# Reading a Nanobody Interface on a Legionella Peptide Synthase

Target, a peptide synthase from *Legionella quinlivanii* (possibly one domain of it): MNTQQFNTLIADEEIPDGLIDSLQKCWLELFNSTSIDLNESFFHLGADSITVLKLLFRIQQQFGIRLVFRDIFENPTINLQAHLIKCKTHELS

Starting nanobody, the first reference, numbered sequentially along the chain: QVQLVESGGGLVQAGGSLRLSCAASGFTDGILQMRWYRQAPGKEREWVAAITVRTGITYYADSVKGRFTISRDNAKNTVYLQMNSLKPEDTAVYYCNVNVLRRPGYDEDYWGQGTQVTVSA

Folding the sequences together gives this model.
Amino acid sequence: MNTQQFNTLIADEEIPDGLIDSLQKCWLELFNSTSIDLNESFFHLGADSITVLKLLFRIQQQFGIRLVFRDIFENPTINLQAHLIKCKTHELS
Amino acid sequence: QVQLVESGGGLVQAGGSLRLSCAASGFTDGILQMRWYRQAPGKEREWVAAITVRTGITYYADSVKGRFTISRDNAKNTVYLQMNSLKPEDTAVYYCNVNVLRRPGYDEDYWGQGTQVTVSA
């Protein structure tokens, strides 16, 4: 299953209102950009390991979810990360 | 000294409503999420709903979506759970949880003592 097929499957699941917009804002601030496609790869935008660490911290601050480096590698787009954040919130115990 | 105090539990007939409250005191800045969990007799504790403090984004377990609403009073660090269309299956002890960021990558959970909700047929 390629990234496009995976993103299509995730888009069929309900994402909480405002999650994608808030996550996109985090990316826009991180890359100092005015527009990023929701399926653009974090790594295609020139991110390095420090950029990943900054993203992990911002996600924890904004959404209360602690992700790890592997999560970003496996979920490199805004759409994939939004779904992961929702899923991690639902797995809270 | 941090404290979480739940209230609003009780006995209600199926189809009825209850509103739970959780007053959080002694917390400084750094609250990430405020959450509700529940535990029925003989079952594992399960997550019910969460609200992310910074963004206001709300999340619900599938079993309560459309019936329960989590909300927060920003001025008082109080989180609410409005429970409508209650079912006997909603019978449980309901726990308030507050998740706090202490330093980058390090967070802590705080738990209330719980409030009983009993839904009769």

Nobody has measured binding here: every structure and every effect described below comes from a structure prediction model.

## Position 59 and the third loop

The first design carries Y59T/L101T/G105Y. In the reference, the binder's Tyr59, in CDR2, packs against the target's Pro16 and Thr89. In CDR3, Leu101 lies on Gln60, and the backbone of Gly105 hydrogen-bonds to Gln60. Within the binder, the Y59T/L101T/G105Y change is predicted to decrease its affinity for the target by a large margin, so the reference stays. None of the three new side chains is placed with confidence. Threonine is smaller than tyrosine or leucine and probably covers less surface, but the three effects cannot be separated.

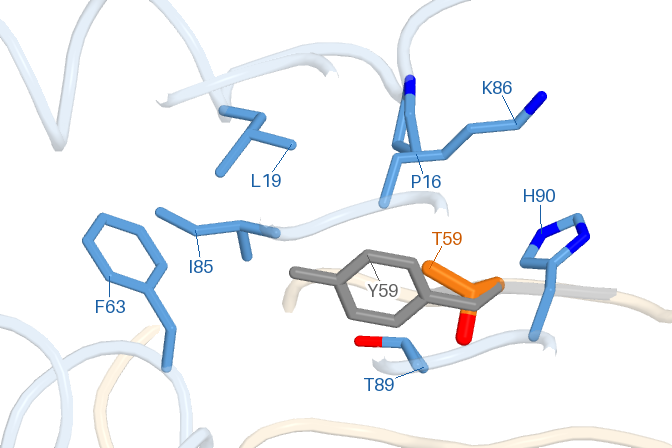
Close-up of Y59T, with the old side chain in gray, the new one in orange and target residues including Pro16, Lys86 and Thr89 in blue. Dashes in these pictures mark polar contacts in a single prediction; a bond that most other predictions lack is treated as absent in the text.

The next design combines R35Q/Y59W/Y106G. Arg35, in CDR1, packs on the target's Leu92; Tyr59 sits on Pro16 and Thr89; Tyr106, in CDR3, only skims Gln60 and Arg66. Binding to the target after R35Q/Y59W/Y106G is predicted to be greatly reduced, tentatively, and the reference is kept. The model gives no reliable placement for any of the new residues. Tryptophan is aromatic like tyrosine but bulkier, so size may matter at position 59, though either partner could be responsible.

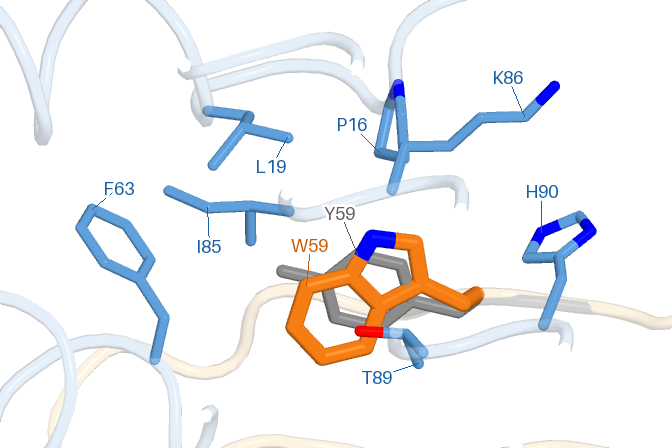
Close-up of Y59W laid onto the earlier pose, near the target's Pro16, Phe63 and Thr89.

Y59R comes alone, again replacing the tyrosine that rests on Pro16 and Thr89. Predicted binding affinity following Y59R turns out far lower, and the reference does not change. Arg59 has no trustworthy position, so its contacts cannot be read. One likely factor is charge: the target's Lys86 is close by, and two positive groups repel.

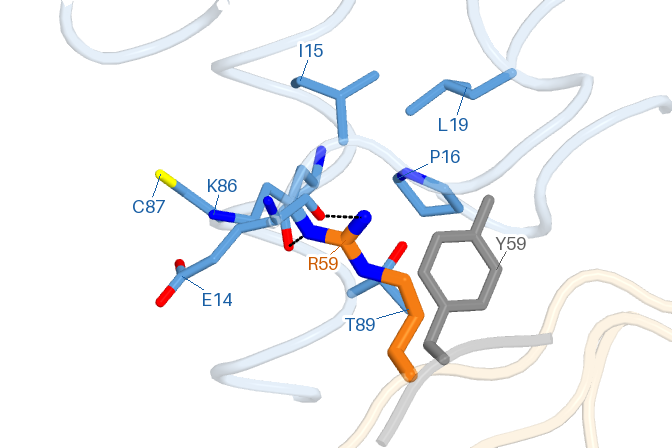
Close-up of Y59R, with the target's Glu14, Pro16, Lys86 and Thr89 among the residues drawn.

## The second loop, near Phe63 and Gln62

T58I changes a CDR2 residue at the margin of the interface, where Thr58 just brushes the target's Pro16. Within the binder, the T58I change is predicted to increase its affinity for the target, and Ile58 is carried into the new reference. Ile58 touches Pro16 no more than threonine did. Elsewhere, the side chain of Thr55 gains a hydrogen bond to the backbone of Gln62. The contacts at position 58 itself do not explain the gain.

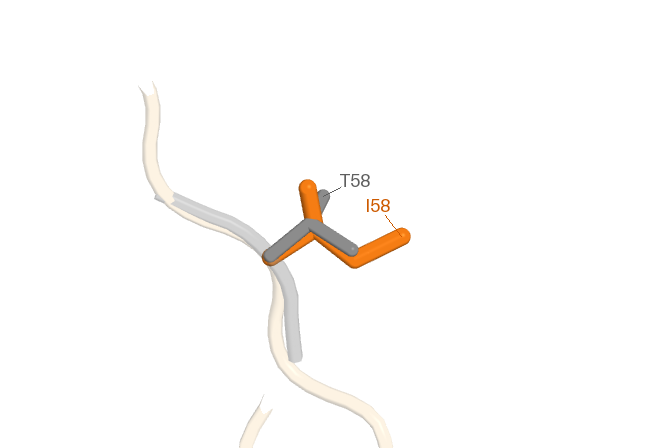
Close-up of T58I, with no target residue close enough to be drawn.

L32V/T52N/D107T touches all three CDRs. Leu32 packs on the target's Gln60, Gln61 and Gly64, Thr52 packs on Phe63, and Asp107 forms a salt bridge with Arg66. Binding to the target after L32V/T52N/D107T is predicted to be much reduced, tentatively, so the reference stands. No new side chain has a dependable pose. Threonine carries no charge and cannot replace the salt bridge, which may be part of the cost, but the design does not isolate it.

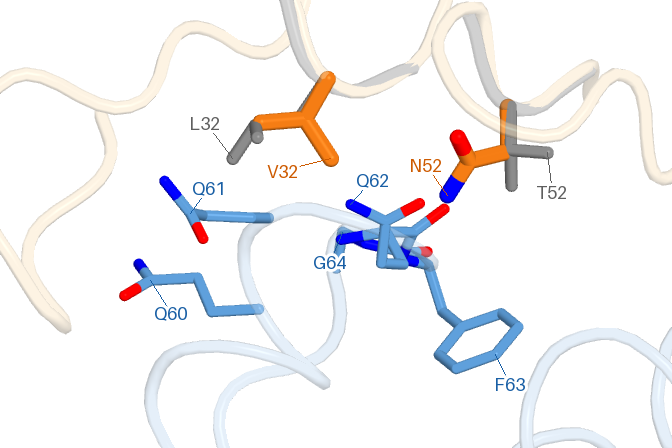
Close-up of L32V and T52N laid onto the earlier pose, near the target's Gln60, Gln61, Phe63 and Gly64.

R54G/R103K pairs a CDR2 mutation with one in CDR3. Arg54 packs on the target's Gln62, while Arg103 grazes Gln60. Predicted binding affinity following R54G/R103K turns out lower, and the reference remains. Gly54 makes no lasting contact, Lys103 still grazes Gln60, and Gln33 newly packs on Gly64. Glycine has no side chain with which to cover Gln62, a plausible contributor to the loss, although the two mutations were not tested apart.

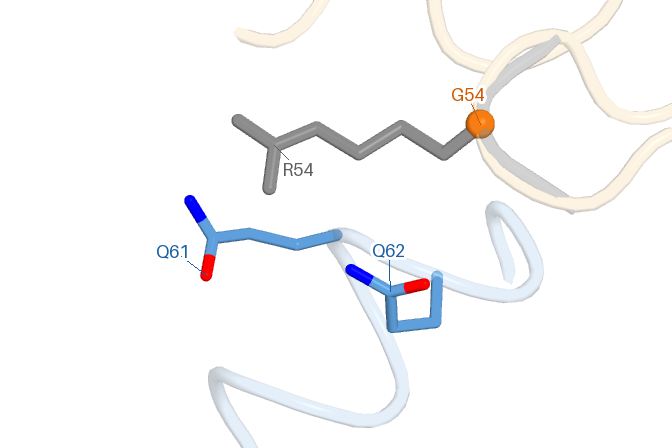
Close-up of R54G beside the target's Gln61 and Gln62.

T52S is a small, conservative mutation at the CDR2 residue that packs on Phe63. Within the binder, the T52S change is predicted to decrease its affinity for the target, and Thr52 stays in the reference. The binder settles in a different pose, with Ser52 only skimming Leu80. The result therefore says little about how serine would behave beside Phe63.

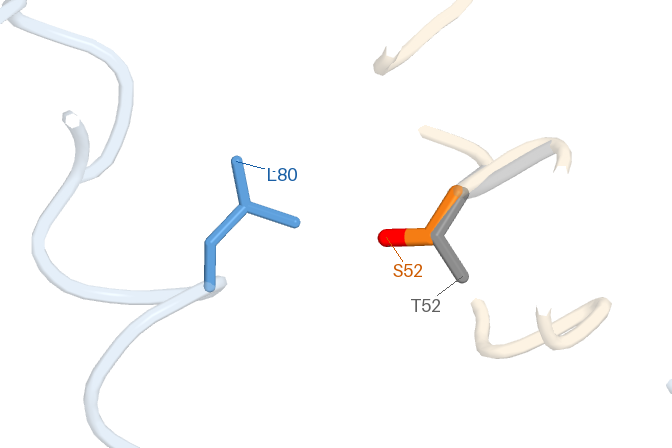
Close-up of T52S in the new pose, with the target's Leu80 drawn.

## The third loop, near Phe57, Gln60 and Arg66

P104L/G105F/D107T rewrites much of the CDR3 contact. Pro104 packs on the target's Phe57, the backbone of Gly105 hydrogen-bonds to Gln60, and Asp107 holds its salt bridge with Arg66. Binding to the target after P104L/G105F/D107T is predicted to be far weaker, tentatively, and the reference is unchanged. The new residues cannot be placed with confidence. Removing the negative charge opposite Arg66 is again a possible cause, but it is bundled with two others.

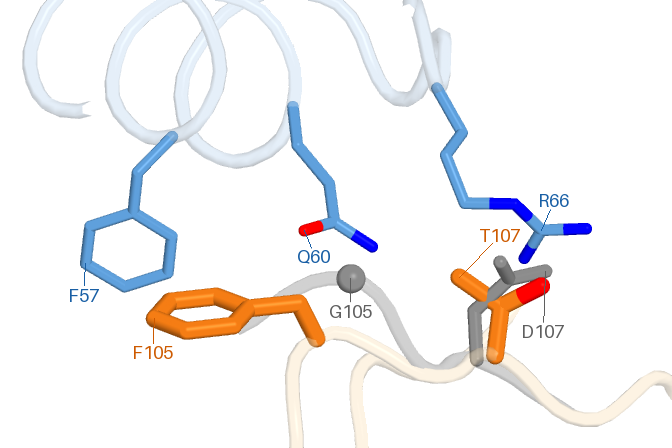
Close-up of G105F and D107T laid onto the earlier pose, near the target's Phe57, Gln60 and Arg66.

L101R replaces a CDR3 leucine that, in the current reference, packs on both Phe57 and Gln60 of the target. Predicted binding affinity following L101R turns out far lower, so Leu101 is kept. Arg101 has no clear pose. A charged side chain is probably a poor substitute for a greasy one beside an aromatic ring such as Phe57.

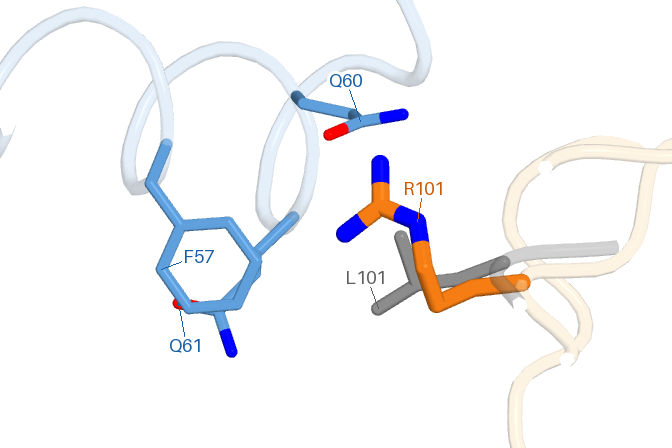
Close-up of L101R laid onto the earlier pose, near the target's Phe57, Gln60 and Gln61.

I58V/P104T/D107Y revisits three positions. Ile58 skims Pro16, Pro104 packs on Phe57, and Asp107 is paired with Arg66. Within the binder, the I58V/P104T/D107Y change is predicted to decrease its affinity for the target by a large margin, and the reference holds. The model is unsure where all three replacements sit. Tyrosine, like threonine, lacks the charge that pairs with Arg66, though the blame cannot be assigned to one mutation.

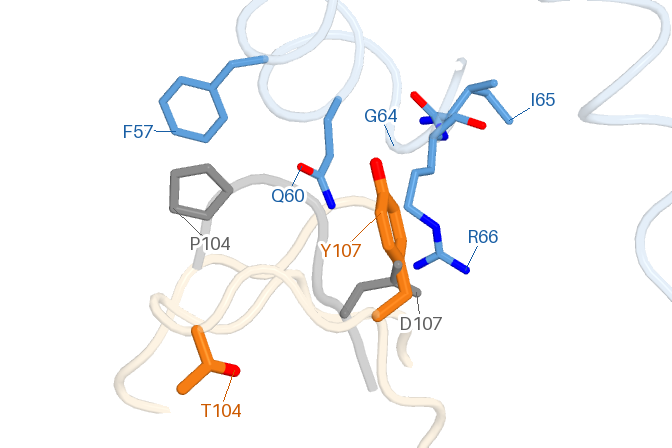
Close-up of D107Y and P104T laid onto the earlier pose, near the target's Phe57, Gln60 and Arg66.

## Gln62, Phe63 and Gln60 across the loops

R54K/R102I joins CDR2 and CDR3. Arg54 packs on the target's Gln62, while Arg102 has no stable target contact. Binding to the target after R54K/R102I is predicted to be improved, tentatively, and both mutations enter the reference. Lys54 still packs on Gln62, and Ile102 still touches nothing steadily. The backbone of Tyr106 gains a hydrogen bond to Gln60, and Asp107 now also packs on Arg66. Lysine keeps the length and positive charge of arginine, which may be why the Gln62 contact survives; which mutation brings the gain is unknown.

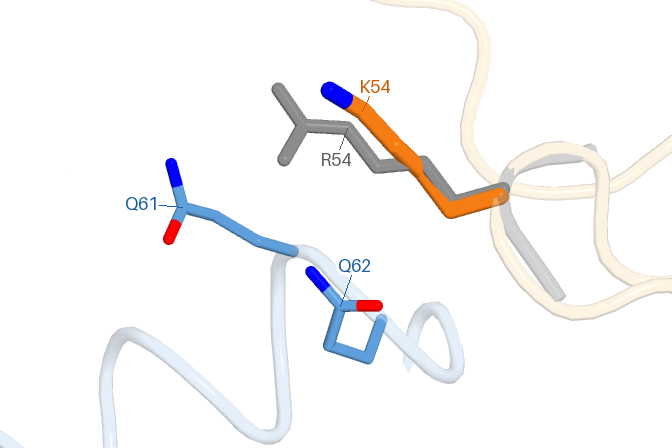
Close-up of R54K beside the target's Gln61 and Gln62.

T52S returns, now on the updated reference, where Thr52 again packs on Phe63. Predicted binding affinity following T52S turns out far lower, and Thr52 remains. Ser52 is not confidently placed this time. Serine lacks threonine's methyl group, so it may pack less fully on Phe63.

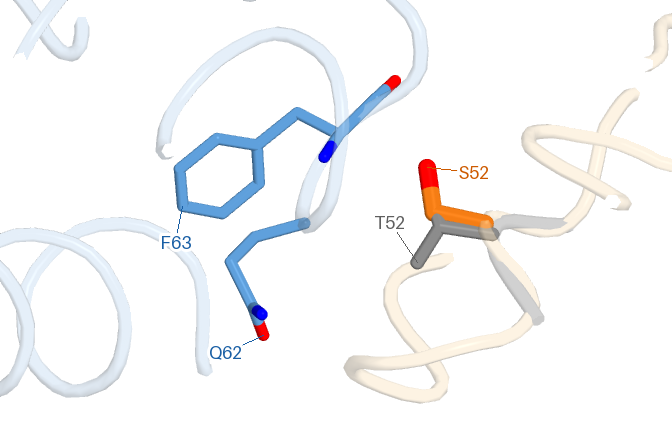
Close-up of T52S laid onto the earlier pose, near the target's Gln62 and Phe63.

R103L/Y106D alters two CDR3 neighbors. Arg103 brushes the target's Gln60, and Tyr106 reaches the same residue through a backbone hydrogen bond. Within the binder, the R103L/Y106D change is predicted to decrease its affinity for the target, leaving the reference as it was. Leu103 still brushes Gln60 and Asp106 keeps the backbone bond, but Asp107 loses its hydrogen bond to Gln60 and its packing on Arg66. A second negative charge next to Asp107 may disturb it, though R103L could also contribute.

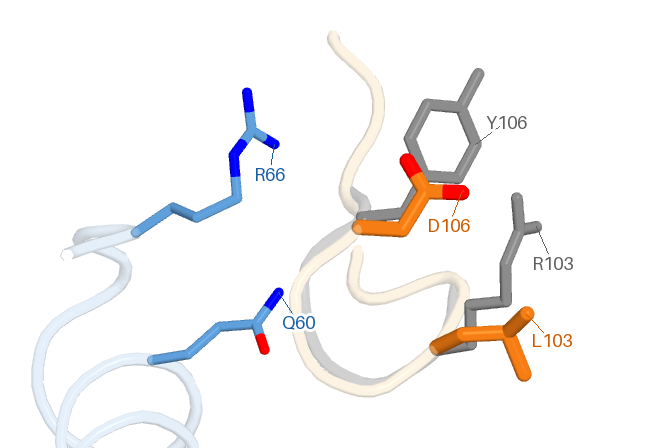
Close-up of Y106D and R103L, near the target's Gln60 and Arg66.

## Positions 59 and 101

Y59R/L101P acts at two separate contact points. Tyr59 now packs on the target's Pro16, Lys86 and Thr89, and Leu101 on Phe57 and Gln60. Binding to the target after Y59R/L101P is predicted to be greatly reduced, tentatively, so neither mutation is kept. Both replacements lack a reliable pose. Arginine would again bring positive charge close to Lys86, a likely handicap, but the part played by proline is unresolved.

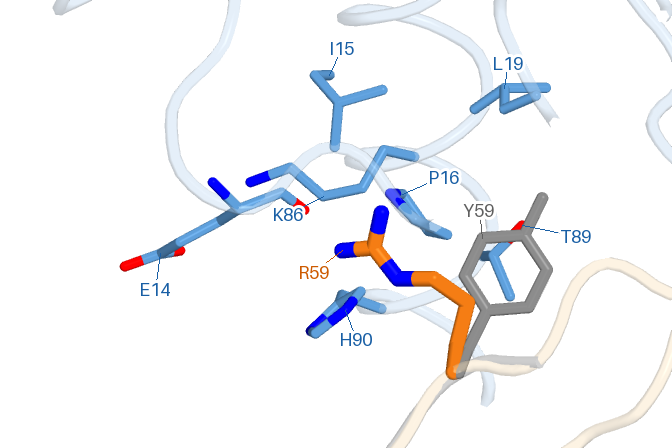
Close-up of Y59R laid onto the earlier pose, with the target's Pro16, Lys86 and Thr89 among the residues drawn.

L101V is a subtler test of the leucine on Phe57 and Gln60: the side chain stays greasy but becomes shorter. Predicted binding affinity following L101V turns out far lower, and Leu101 stays in the reference. Val101 merely skims Gln60 and Gln61 and no longer packs on Phe57. Asp107 also loses its hydrogen bond to Gln60 and its packing on Arg66. Valine is probably too small to fill leucine's place.

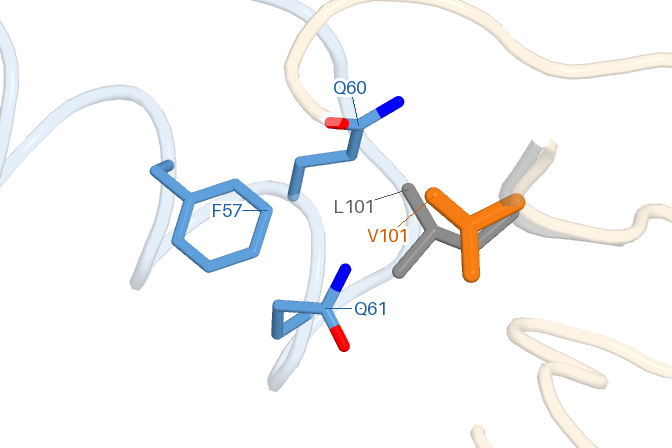
Close-up of L101V, near the target's Phe57, Gln60 and Gln61.

## The first and second loops around Phe63

L32G/T52S/T55V changes three residues together. Leu32 packs on the target's Gln60, Gln61 and Gly64; Thr52 packs on Phe63; Thr55 packs on Ser22 and Gln62, and its side chain hydrogen-bonds to the Gln62 backbone. Within the binder, the L32G/T52S/T55V change is predicted to increase its affinity for the target, and all three mutations join the reference.

Gly32 only grazes Phe63 and Gly64. Ser52 packs on Phe63 and its side chain hydrogen-bonds to that residue's backbone, while Val55 packs on Ser22, Gln62 and Phe63. Gln33 gains packing on Gly64 and a hydrogen bond to Thr89. Trp47 trades Leu92 for Thr89, and Ile57 leaves Phe63. Greasy Val55 probably suits Phe63, but the gain belongs to the set.

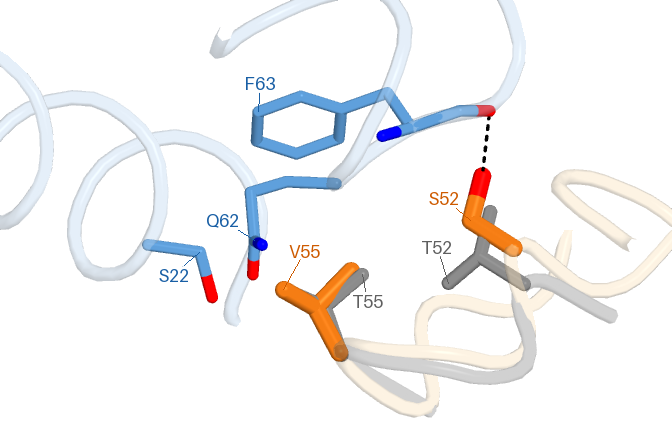
Close-up of T55V and T52S, near the target's Ser22, Gln62 and Phe63.

S52D tests a negative charge where Ser52 packs on Phe63 and bonds to its backbone. Binding to the target after S52D is predicted to be much reduced, tentatively, and Ser52 is retained. Asp52 has no dependable placement. A charged group is likely to sit poorly against the nonpolar Phe63.

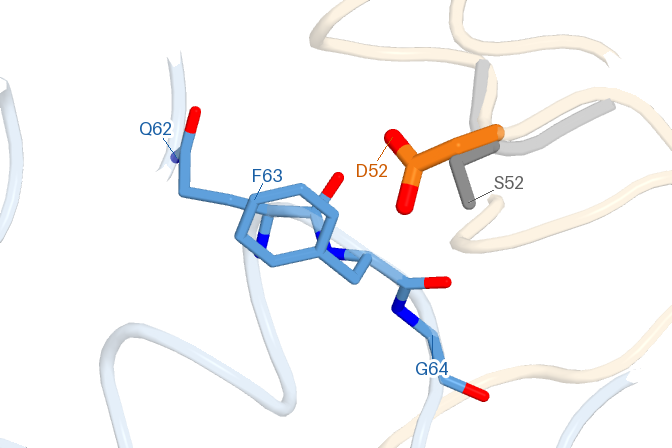
Close-up of S52D laid onto the earlier pose, near the target's Gln62, Phe63 and Gly64.

S52L puts a larger, greasy side chain at the same spot. Predicted binding affinity following S52L turns out far lower, and the reference keeps Ser52. Leu52 packs on Phe63 and Thr89, but leucine cannot form serine's hydrogen bond, a likely part of the loss. Around it, Gln33 exchanges its packing on Gly64 and its bond to Thr89 for bonds to the backbones of both residues. Arg35 also bonds to the Thr89 backbone, and Trp47 no longer packs on Thr89.

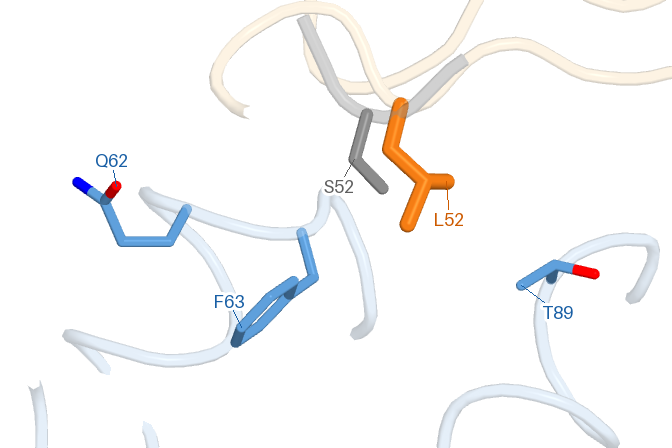
Close-up of S52L, near the target's Gln62, Phe63 and Thr89.

The best design overall is therefore the one carrying L32G/T52S/R54K/T55V/T58I/R102I, predicted to bind far better than the starting nanobody: QVQLVESGGGLVQAGGSLRLSCAASGFTDGIGQMRWYRQAPGKEREWVAAISVKVGIIYYADSVKGRFTISRDNAKNTVYLQMNSLKPEDTAVYYCNVNVLIRPGYDEDYWGQGTQVTVSA

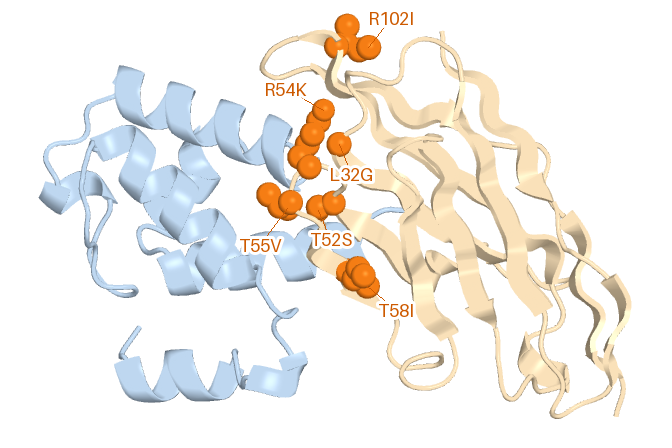
The whole final complex, with the target in pale blue, the binder in pale orange and the side chains that differ from the start as orange spheres.

## What this target wants from a binder

The predictions favor a binder that matches greasy contacts to Phe57 and Phe63, polar ones to the Gln60–Gln62 stretch, and a negative charge to Arg66.

Position 101 gives the clearest lesson. It wants leucine against Phe57: arginine and even valine, each tested alone, are predicted to cost a great deal. Position 59 favors tyrosine over Pro16, Lys86 and Thr89. Arginine fails there alone, while threonine and tryptophan appear only in mixed designs that fare badly.

Position 52 favors a small side chain with a hydroxyl group near Phe63; aspartate and leucine are both poor replacements for serine. Serine itself depends on its surroundings, since it is predicted to hurt alone but belongs to a favorable set with Gly32 and Val55. At position 54, a long, positively charged side chain keeps contact with Gln62, and glycine does not, though both comparisons include a second mutation.

In CDR3, Asp107 facing Arg66, Pro104 on Phe57 and the backbone bond from Gly105 to Gln60 all look worth keeping. Every change there came in a group, so their separate value is less certain. Gln33, Tyr37, Trp47 and Trp111 also touch the target in the final model, but none was mutated.

What to avoid, then, is positive charge near Lys86, charge beside Phe57 or Phe63, and trimming Leu101. Position 58 is a reminder to stay modest: isoleucine is predicted to help there, and the contacts do not say why.